Designing an antibody Fv against Hfq

How does an antibody grip a surface where arginines and glutamates mingle with only a few nonpolar side chains? Charged groups are costly to strip of water unless they find partners. That is the problem posed by this site on Hfq, a bacterial RNA-binding protein. Nothing here is measured: all structures and outcomes are computed predictions.

Target: MSRMGINIQETFLNLCRREQTRCIVYLVNGVQLRGVITGFDNFTILLEDENRQQIVYKHAVTTVQPMRRLPDVFTSDEEGAAPRSAEPLETALERE

Starting Fv: VH: EVQLVESGGGLVQPKGSLKLSCAASGFTSSLWIKNWVRQAPGKGLEWVARIDNAMDNYVTYYADSVKDRFTISRDDSQSMLYLQMNNLKTEDTAMYYCVRNTFSYWGQGTSVTVSS VL: DIQMTQSPASLSASVGETVTITCRASGNIKSYLAWFQQKQGKSPQLLVYNSNILEDGVPSRFSGSGSGTQYSLKINSLQPEDFGSYYCQHDYDIPYTFGGGTKLEIK

Backbone model:
Amino acid sequence: MSRMGINIQETFLNLCRREQTRCIVYLVNGVQLRGVITGFDNFTILLEDENRQQIVYKHAVTTVQPMRRLPDVFTSDEEGAAPRSAEPLETALERE
Amino acid sequence: EVQLVESGGGLVQPKGSLKLSCAASGFTSSLWIKNWVRQAPGKGLEWVARIDNAMDNYVTYYADSVKDRFTISRDDSQSMLYLQMNNLKTEDTAMYYCVRNTFSYWGQGTSVTVSS
Amino acid sequence: DIQMTQSPASLSASVGETVTITCRASGNIKSYLAWFQQKQGKSPQLLVYNSNILEDGVPSRFSGSGSGTQYSLKINSLQPEDFGSYYCQHDYDIPYTFGGGTKLEIK
């Protein structure tokens, strides 16, 4: 239970990891990396594709885009309402 | 390169047991969800079982046709996937495939024949 | 459990023709649909995932479409190497069921 609210980044990344769905990870320099998020921590995303495994540093990421719609995990216990999204990751990372 | 190599198939009598193995290489095997899929001779594909990785507590899932008779397991230190098959029936006769989640990588299969 | 009804069960076509194979799901699978090709004596190979995205290395003459409960695989300009069996599969909910398959034969 989160008494401090929902951590959107952690919740979304964990859903991608659990689903093992293919994602596009957009970097601040315009590079797009494709793969499955197999793990992450506070600073990095572990991304694996066919024959390649990479650590991607979160500070270089603008957007994480799963290639299909994932289940809604932002539903509130009180009324079942999903929490509103914060700013898109791409905008926050690019301006900083 | 991603490789999945099944072994342990063979001829077995009804009510017998058999344990299949799948050796994985070319990827971080311990991080991936893994499945068994089978195909009876001249028939279509049937999903059999799934096992999650350690981060999701190795939860297992089974098709109803094999539940309580088959046990999927894994040994991440050896990059192995297993299928223990007990109380085998003639309808379990099939080619058994080891498959990584997202179903993009399949082994070559190991053949199981259950016959009196 | 979600059932996959695939049609036709078999199909004969000539090189250069366009063919379409369909799958119907007994419940909404939200485009969690894959297509596989299986050549005789070989393991299945993924062609399309998420209903309409081509796996790397798959020729662009293959395309998938559909949503909800209705999905299709289209093969434009059929080539000799395209004949074999085709299966749809959903991965929306356990169990991950497959369609009954379509044998594509060259006339």

Binder residues are marked HC (heavy chain) or LC (light chain) and numbered sequentially along each chain; unmarked residues belong to the target. Each variant is compared with the template, the best design so far, which changes only where stated.

1. Problem: What is the verdict on HC G26L/I33P? Solution: Highly detrimental, as predicted, with no reliable pose. In CDR-H1, HC G26 has no lasting contact, but HC I33 rests against Q20 and hydrogen-bonds to it through the backbone. Proline lacks an amide hydrogen and restricts the backbone, so it may disrupt that arrangement.

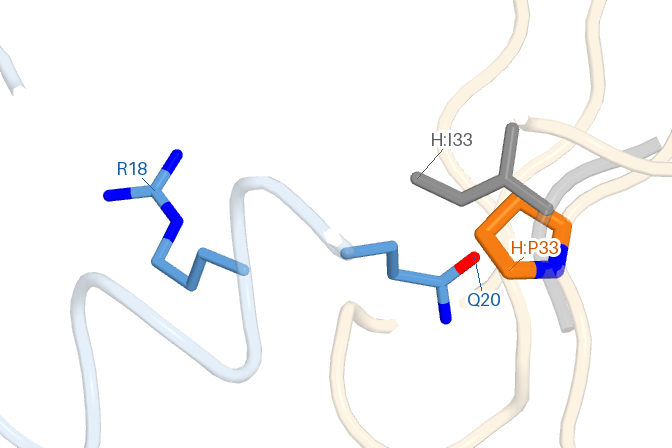
HC I33P near R18 and Q20, overlaid on the template's pose, with the old side chain gray, the new one orange and target residues blue. These views use one predicted model apiece and draw its polar contacts as dashes; the text follows the consensus of the predictions, so the two can differ.

2. Problem: Would you expect HC G26S/I33P/D56S to loosen the hold on Hfq? Solution: Yes, the modelled hold is far looser, again without a credible pose. The proline recurs, glycine's flexibility is again lost, and CDR-H2 gives up the aspartate that pairs with R17. Any of these could be responsible.

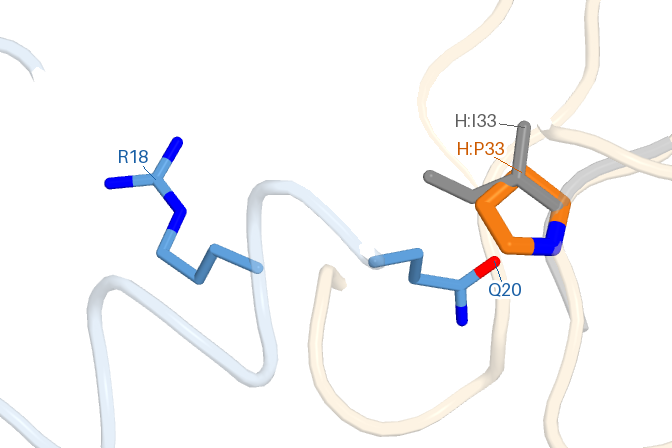
HC I33P near R18 and Q20, overlaid on the template's pose.

3. Problem: Does HC D56L/LC Y32I/LC N50R increase binding, decrease it or leave it unchanged? Solution: Predicted binding decreases sharply, and no dependable pose emerges. Leucine cannot pair with R17, and isoleucine lacks the hydroxyl that LC Y32 offers the R69 backbone. LC N50 hydrogen-bonds to R68, which an arginine would probably repel.

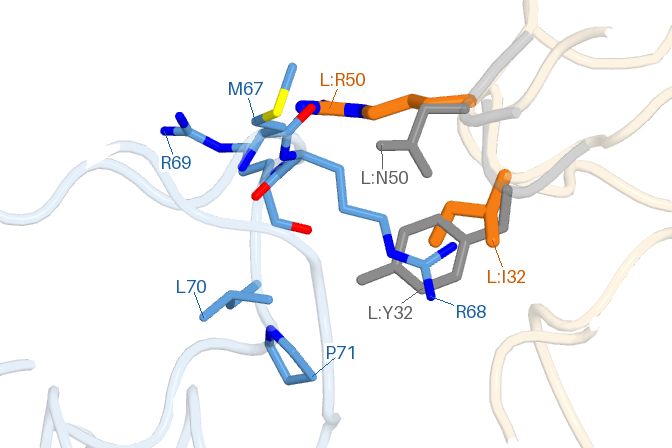
LC N50R and LC Y32I beside the M67 to P71 loop, overlaid on the template's pose.

4. Problem: A colleague thinks HC W32F/N53T/N101S binds more poorly than the template; do you agree? Solution: No, it is predicted to bind more strongly and becomes the template. HC F32 keeps tryptophan's packing against V36, T38 and E48, though not its hydrogen bond to E48. In CDR-H3, HC S101 hydrogen-bonds to Q20, which asparagine only grazed, while HC T53 stays peripheral. The LC also gains contacts with R84 and loses a hydrogen bond to R68. The Q20 bond may help, but no mutation is tested alone.

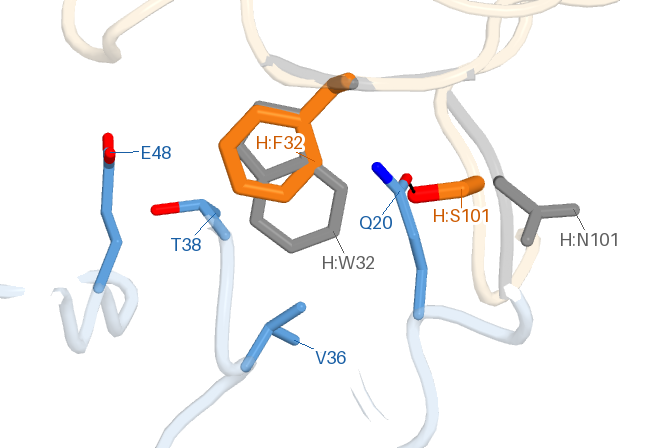
HC W32F and HC N101S with Q20, V36, T38 and E48.

5. Problem: What does HC T28K/LC N50Y/LC I94Y do to binding? Solution: It greatly weakens predicted binding. HC T28 hydrogen-bonds to E48 and Q53, whereas lysine holds neither, despite its complementary charge. LC Y50 leans on M67 but loses asparagine's bond to that backbone, and LC Y94 finds no partner. The binder shifts, and new contacts with E19 apparently cannot offset lost CDR-H1 packing on V36 and T38.

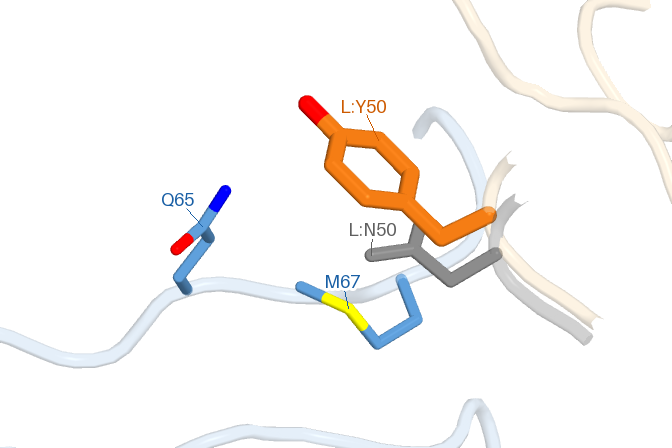
LC N50Y near Q65 and M67.

6. Problem: How would you evaluate HC D56T/LC Y49K/LC D93Y for affinity? Solution: Computed affinity falls steeply, leaving no trustworthy pose. HC D56 pairs with R17 and R18 in the template, which neutral threonine cannot do. In the framework, LC Y49 lies against R22, so lysine would bring like charges together. LC D93 merely brushes R84.

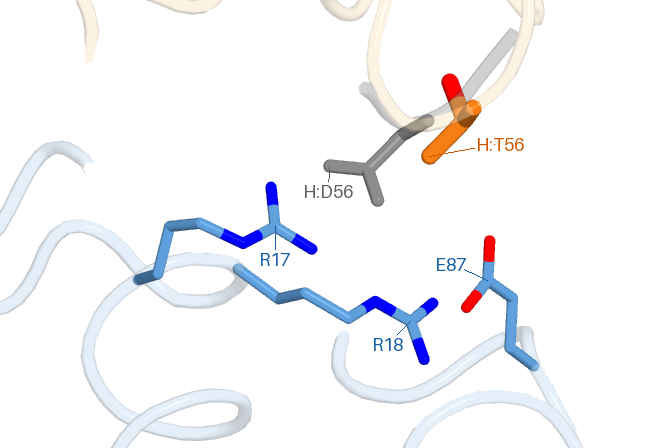
HC D56T near R17, R18 and E87, overlaid on the template's pose.

7. Problem: What is the verdict on HC F32W/S101G/T102L? Solution: Detrimental, by prediction. Tryptophan recovers its hydrogen bond to E48, but glycine surrenders serine's bond to Q20, and HC L102, like the threonine before it, only skims the target. The Q20 bond may be worth more than the E48 bond.

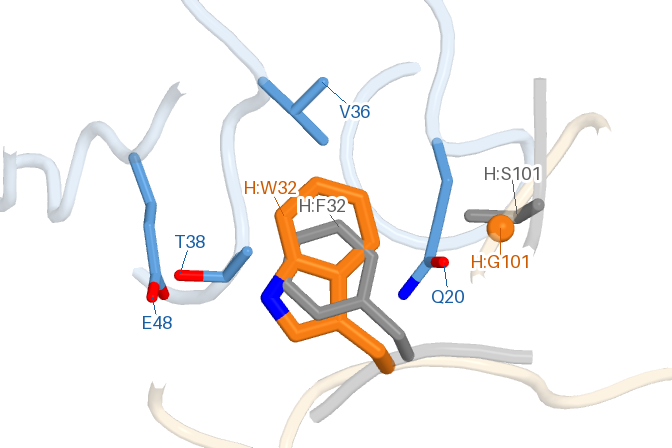
HC F32W and HC S101G with Q20, V36, T38 and E48.

8. Problem: Would you expect HC F32K/LC Y49W/LC Y96D to loosen the hold? Solution: Yes, drastically in the model, which cannot settle on a pose. Lysine is probably a poor substitute for a flat ring over V36 and T38, even with E48 nearby. LC W49 adds bulk beside R22, and LC Y96D changes a position with no stable target contact.

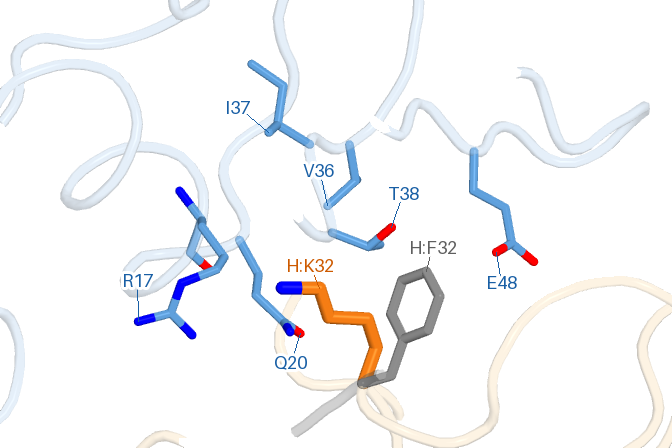
HC F32K near Q20, V36, T38 and E48, overlaid on the template's pose.

9. Problem: Is binding increased, decreased or unchanged by HC I33W/HC S104I/LC S31D? Solution: Increased, according to the prediction, and this becomes the template. HC W33 keeps isoleucine's contacts with Q20 and adds a hydrogen bond to the R18 backbone, as an indole NH can. HC I104 trades serine's hydrogen bond to R22 for packing against it, while LC D31 remains unengaged. The pose adjusts, bringing HC F32 onto Q20. A snugger fit around Q20 may explain the gain.

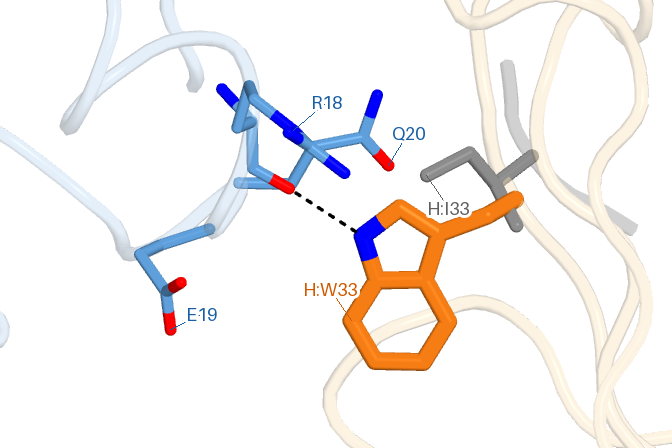
HC I33W with R18, E19 and Q20.

10. Problem: Is my colleague right that HC F27W/F32I binds more poorly? Solution: Yes, the prediction agrees. HC W27 reaches E48 and Q53 better than phenylalanine does, but HC I32 hardly meets the patch its ring once covered. As the binder moves, HC T28 loses bonds to E48 and Q53, and HC D56 lets go of R18. The new packing seems a poor exchange.

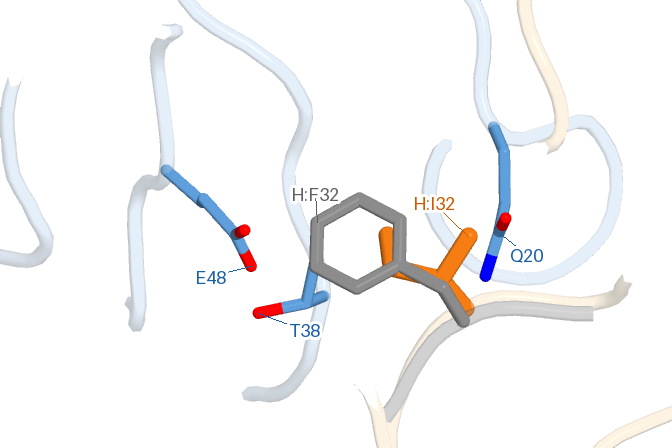
HC F32I with Q20, T38 and E48.

11. Problem: What does HC R50L/LC Y32F/LC D91G do to binding? Solution: Modelled binding becomes much weaker. LC G91 loses the salt bridge to R68. LC F32, lacking a hydroxyl, loses the bond to the R69 backbone and slides from R68 onto R69, L70 and P71. HC position 50 is marginal before and after. The shifted pose gains contacts with R84, but releasing R68 likely costs more.

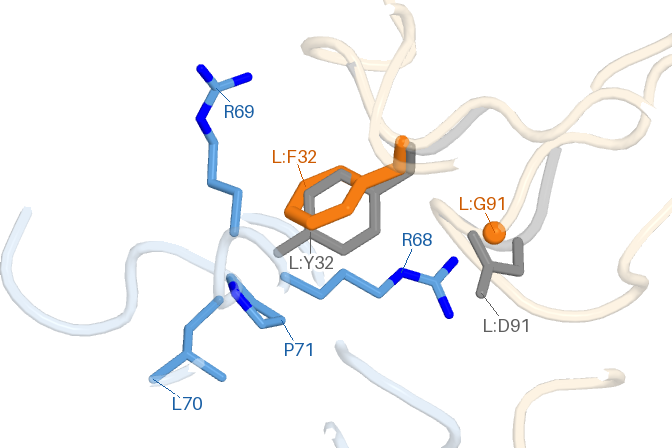
LC Y32F and LC D91G with R68, R69, L70 and P71.

12. Problem: How would you evaluate HC N57M/LC I53L for affinity? Solution: There is no discernible effect on predicted affinity, although the pose moves. HC position 57 stays off the target, and LC L53 touches M67 more lightly than isoleucine does, suggesting that this contact is dispensable. The template stays.

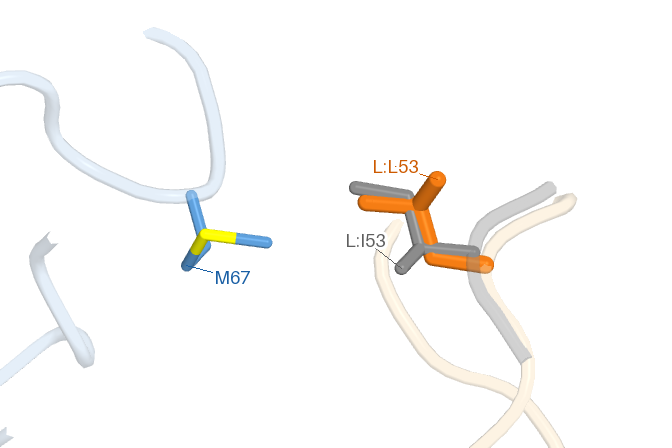
LC I53L beside M67.

13. Problem: What is the verdict on HC L31T/HC S101T/LC E55A? Solution: Strongly detrimental in the model. HC T31 preserves leucine's contacts with Q20 and T38, and HC T101 preserves serine's with Q20. LC A55, however, loses the salt bridge to R22, and HC I104 leaves R22 as the pose shifts. That unpaired arginine is the likeliest cause.

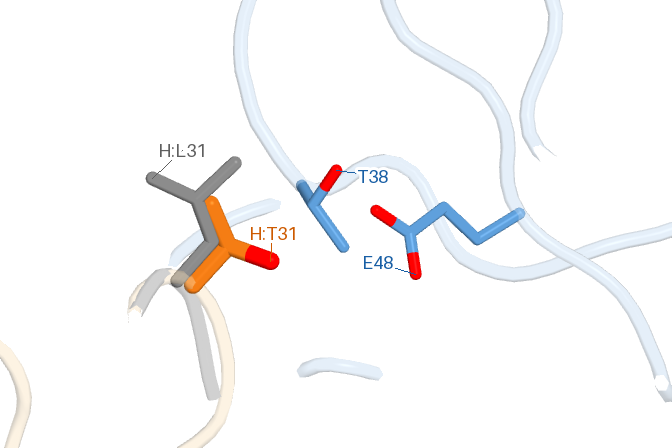
HC L31T with T38 and E48.

14. Problem: Would you expect HC T102R/LC Y49F to loosen the hold? Solution: No, the predicted hold tightens, and this variant becomes the template. Where threonine scarcely reaches E19, HC R102 forms a salt bridge with it and hydrogen-bonds to its backbone, apparently outweighing the nearby positive charge of R68. LC F49 settles against R22 and M67, whereas tyrosine in the outgoing template only grazes M67. Either mutation may contribute.

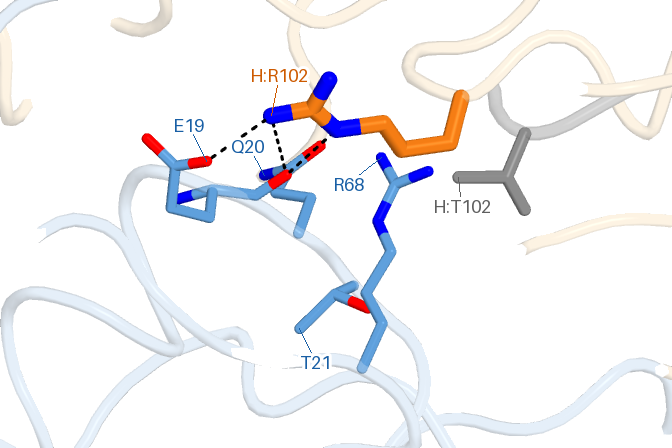
HC T102R with E19, Q20, T21 and R68.

15. Problem: Is binding increased, decreased or unchanged by HC F32Y/HC Y105F/LC D91G? Solution: The prediction is a large decrease. HC Y32 keeps phenylalanine's contacts, and HC F105 packs more closely on E50. But LC G91 again forfeits the R68 salt bridge, and the shifted pose pulls HC I104 and LC F49 off R22. LC D91G, shared with variant 11, is the main suspect.

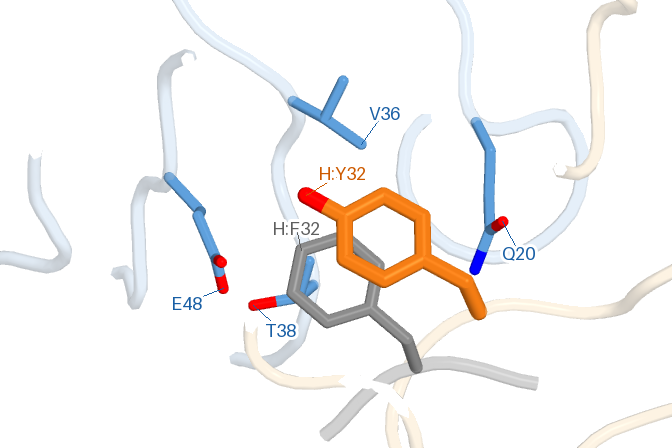
HC F32Y with Q20, V36, T38 and E48.

16. Problem: My colleague expects HC D56N/LC I94T to bind more poorly; what is your opinion? Solution: The model sides with your colleague. HC N56 still hydrogen-bonds to R17 and R18, but the salt bridges are gone, and new contacts with E50 and R34 do not compensate. LC position 94 has no steady partner either way, so the missing charge probably matters most.

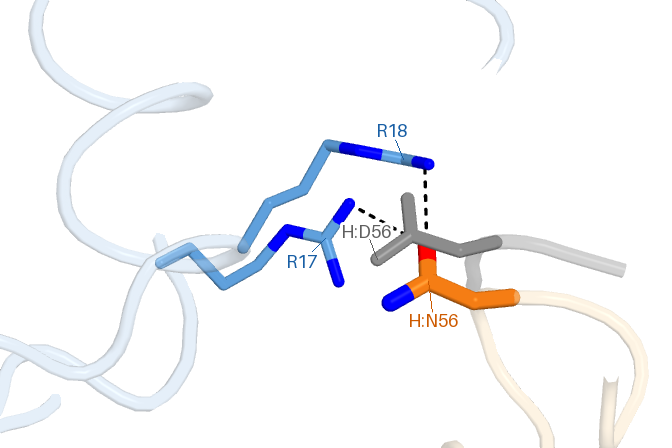
HC D56N with R17 and R18.

17. Problem: What does HC F32W/HC R102T/LC D93G do to binding? Solution: It weakens predicted binding. HC W32 again adds a hydrogen bond to E48, but HC T102 gives up arginine's grip on E19, the more plausible cause. LC G93 makes only glancing contact with R84 and A86.

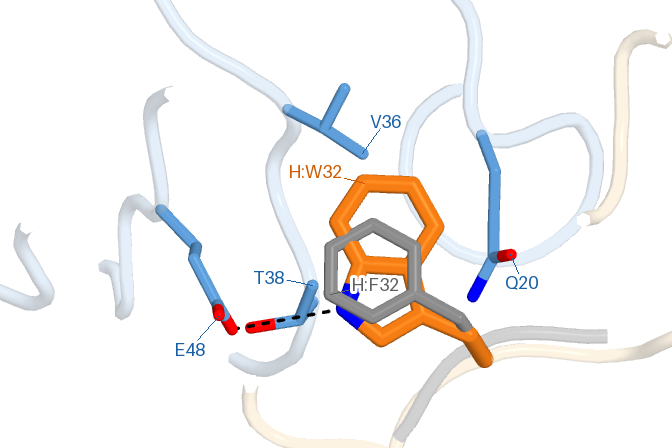
HC F32W with Q20, V36, T38 and E48.

The best design is variant 14, carrying HC W32F/I33W/N53T/N101S/T102R/S104I and LC S31D/Y49F. It is predicted to bind far better than the starting Fv, with a confidently modelled interface.

Final Fv: VH: EVQLVESGGGLVQPKGSLKLSCAASGFTSSLFWKNWVRQAPGKGLEWVARIDTAMDNYVTYYADSVKDRFTISRDDSQSMLYLQMNNLKTEDTAMYYCVRSRFIYWGQGTSVTVSS VL: DIQMTQSPASLSASVGETVTITCRASGNIKDYLAWFQQKQGKSPQLLVFNSNILEDGVPSRFSGSGSGTQYSLKINSLQPEDFGSYYCQHDYDIPYTFGGGTKLEIK

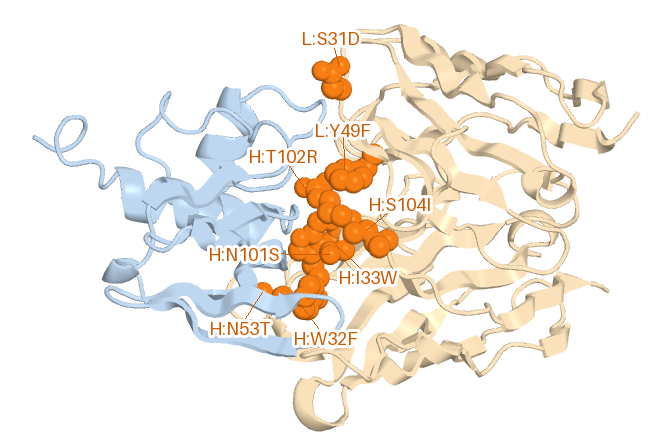
The final complex, with the target pale blue, the binder pale orange and side chains that differ from the start as orange spheres.

What does Hfq want from a binder? The predictions favor matched charges: aspartate at HC 56 for R17 and R18, glutamate at LC 55 for R22, aspartate at LC 91 for R68, and arginine at HC 102 for E19. They favor enclosing Q20 with the HC L31 backbone, tryptophan at HC 33 and a small hydroxyl at HC 101. An aromatic ring at HC 32, phenylalanine in the best design, covers V36 and T38, while HC T28 hydrogen-bonds to E48 and Q53. Nonpolar HC I104 and LC F49 flank R22, and LC Y32 holds the R68 and R69 loop.

The predictions argue against neutralizing those acids, placing positive charges at LC 49 or LC 50, putting proline at HC 33, or removing the ring at HC 32. Because every variant combines mutations, these preferences remain inferences.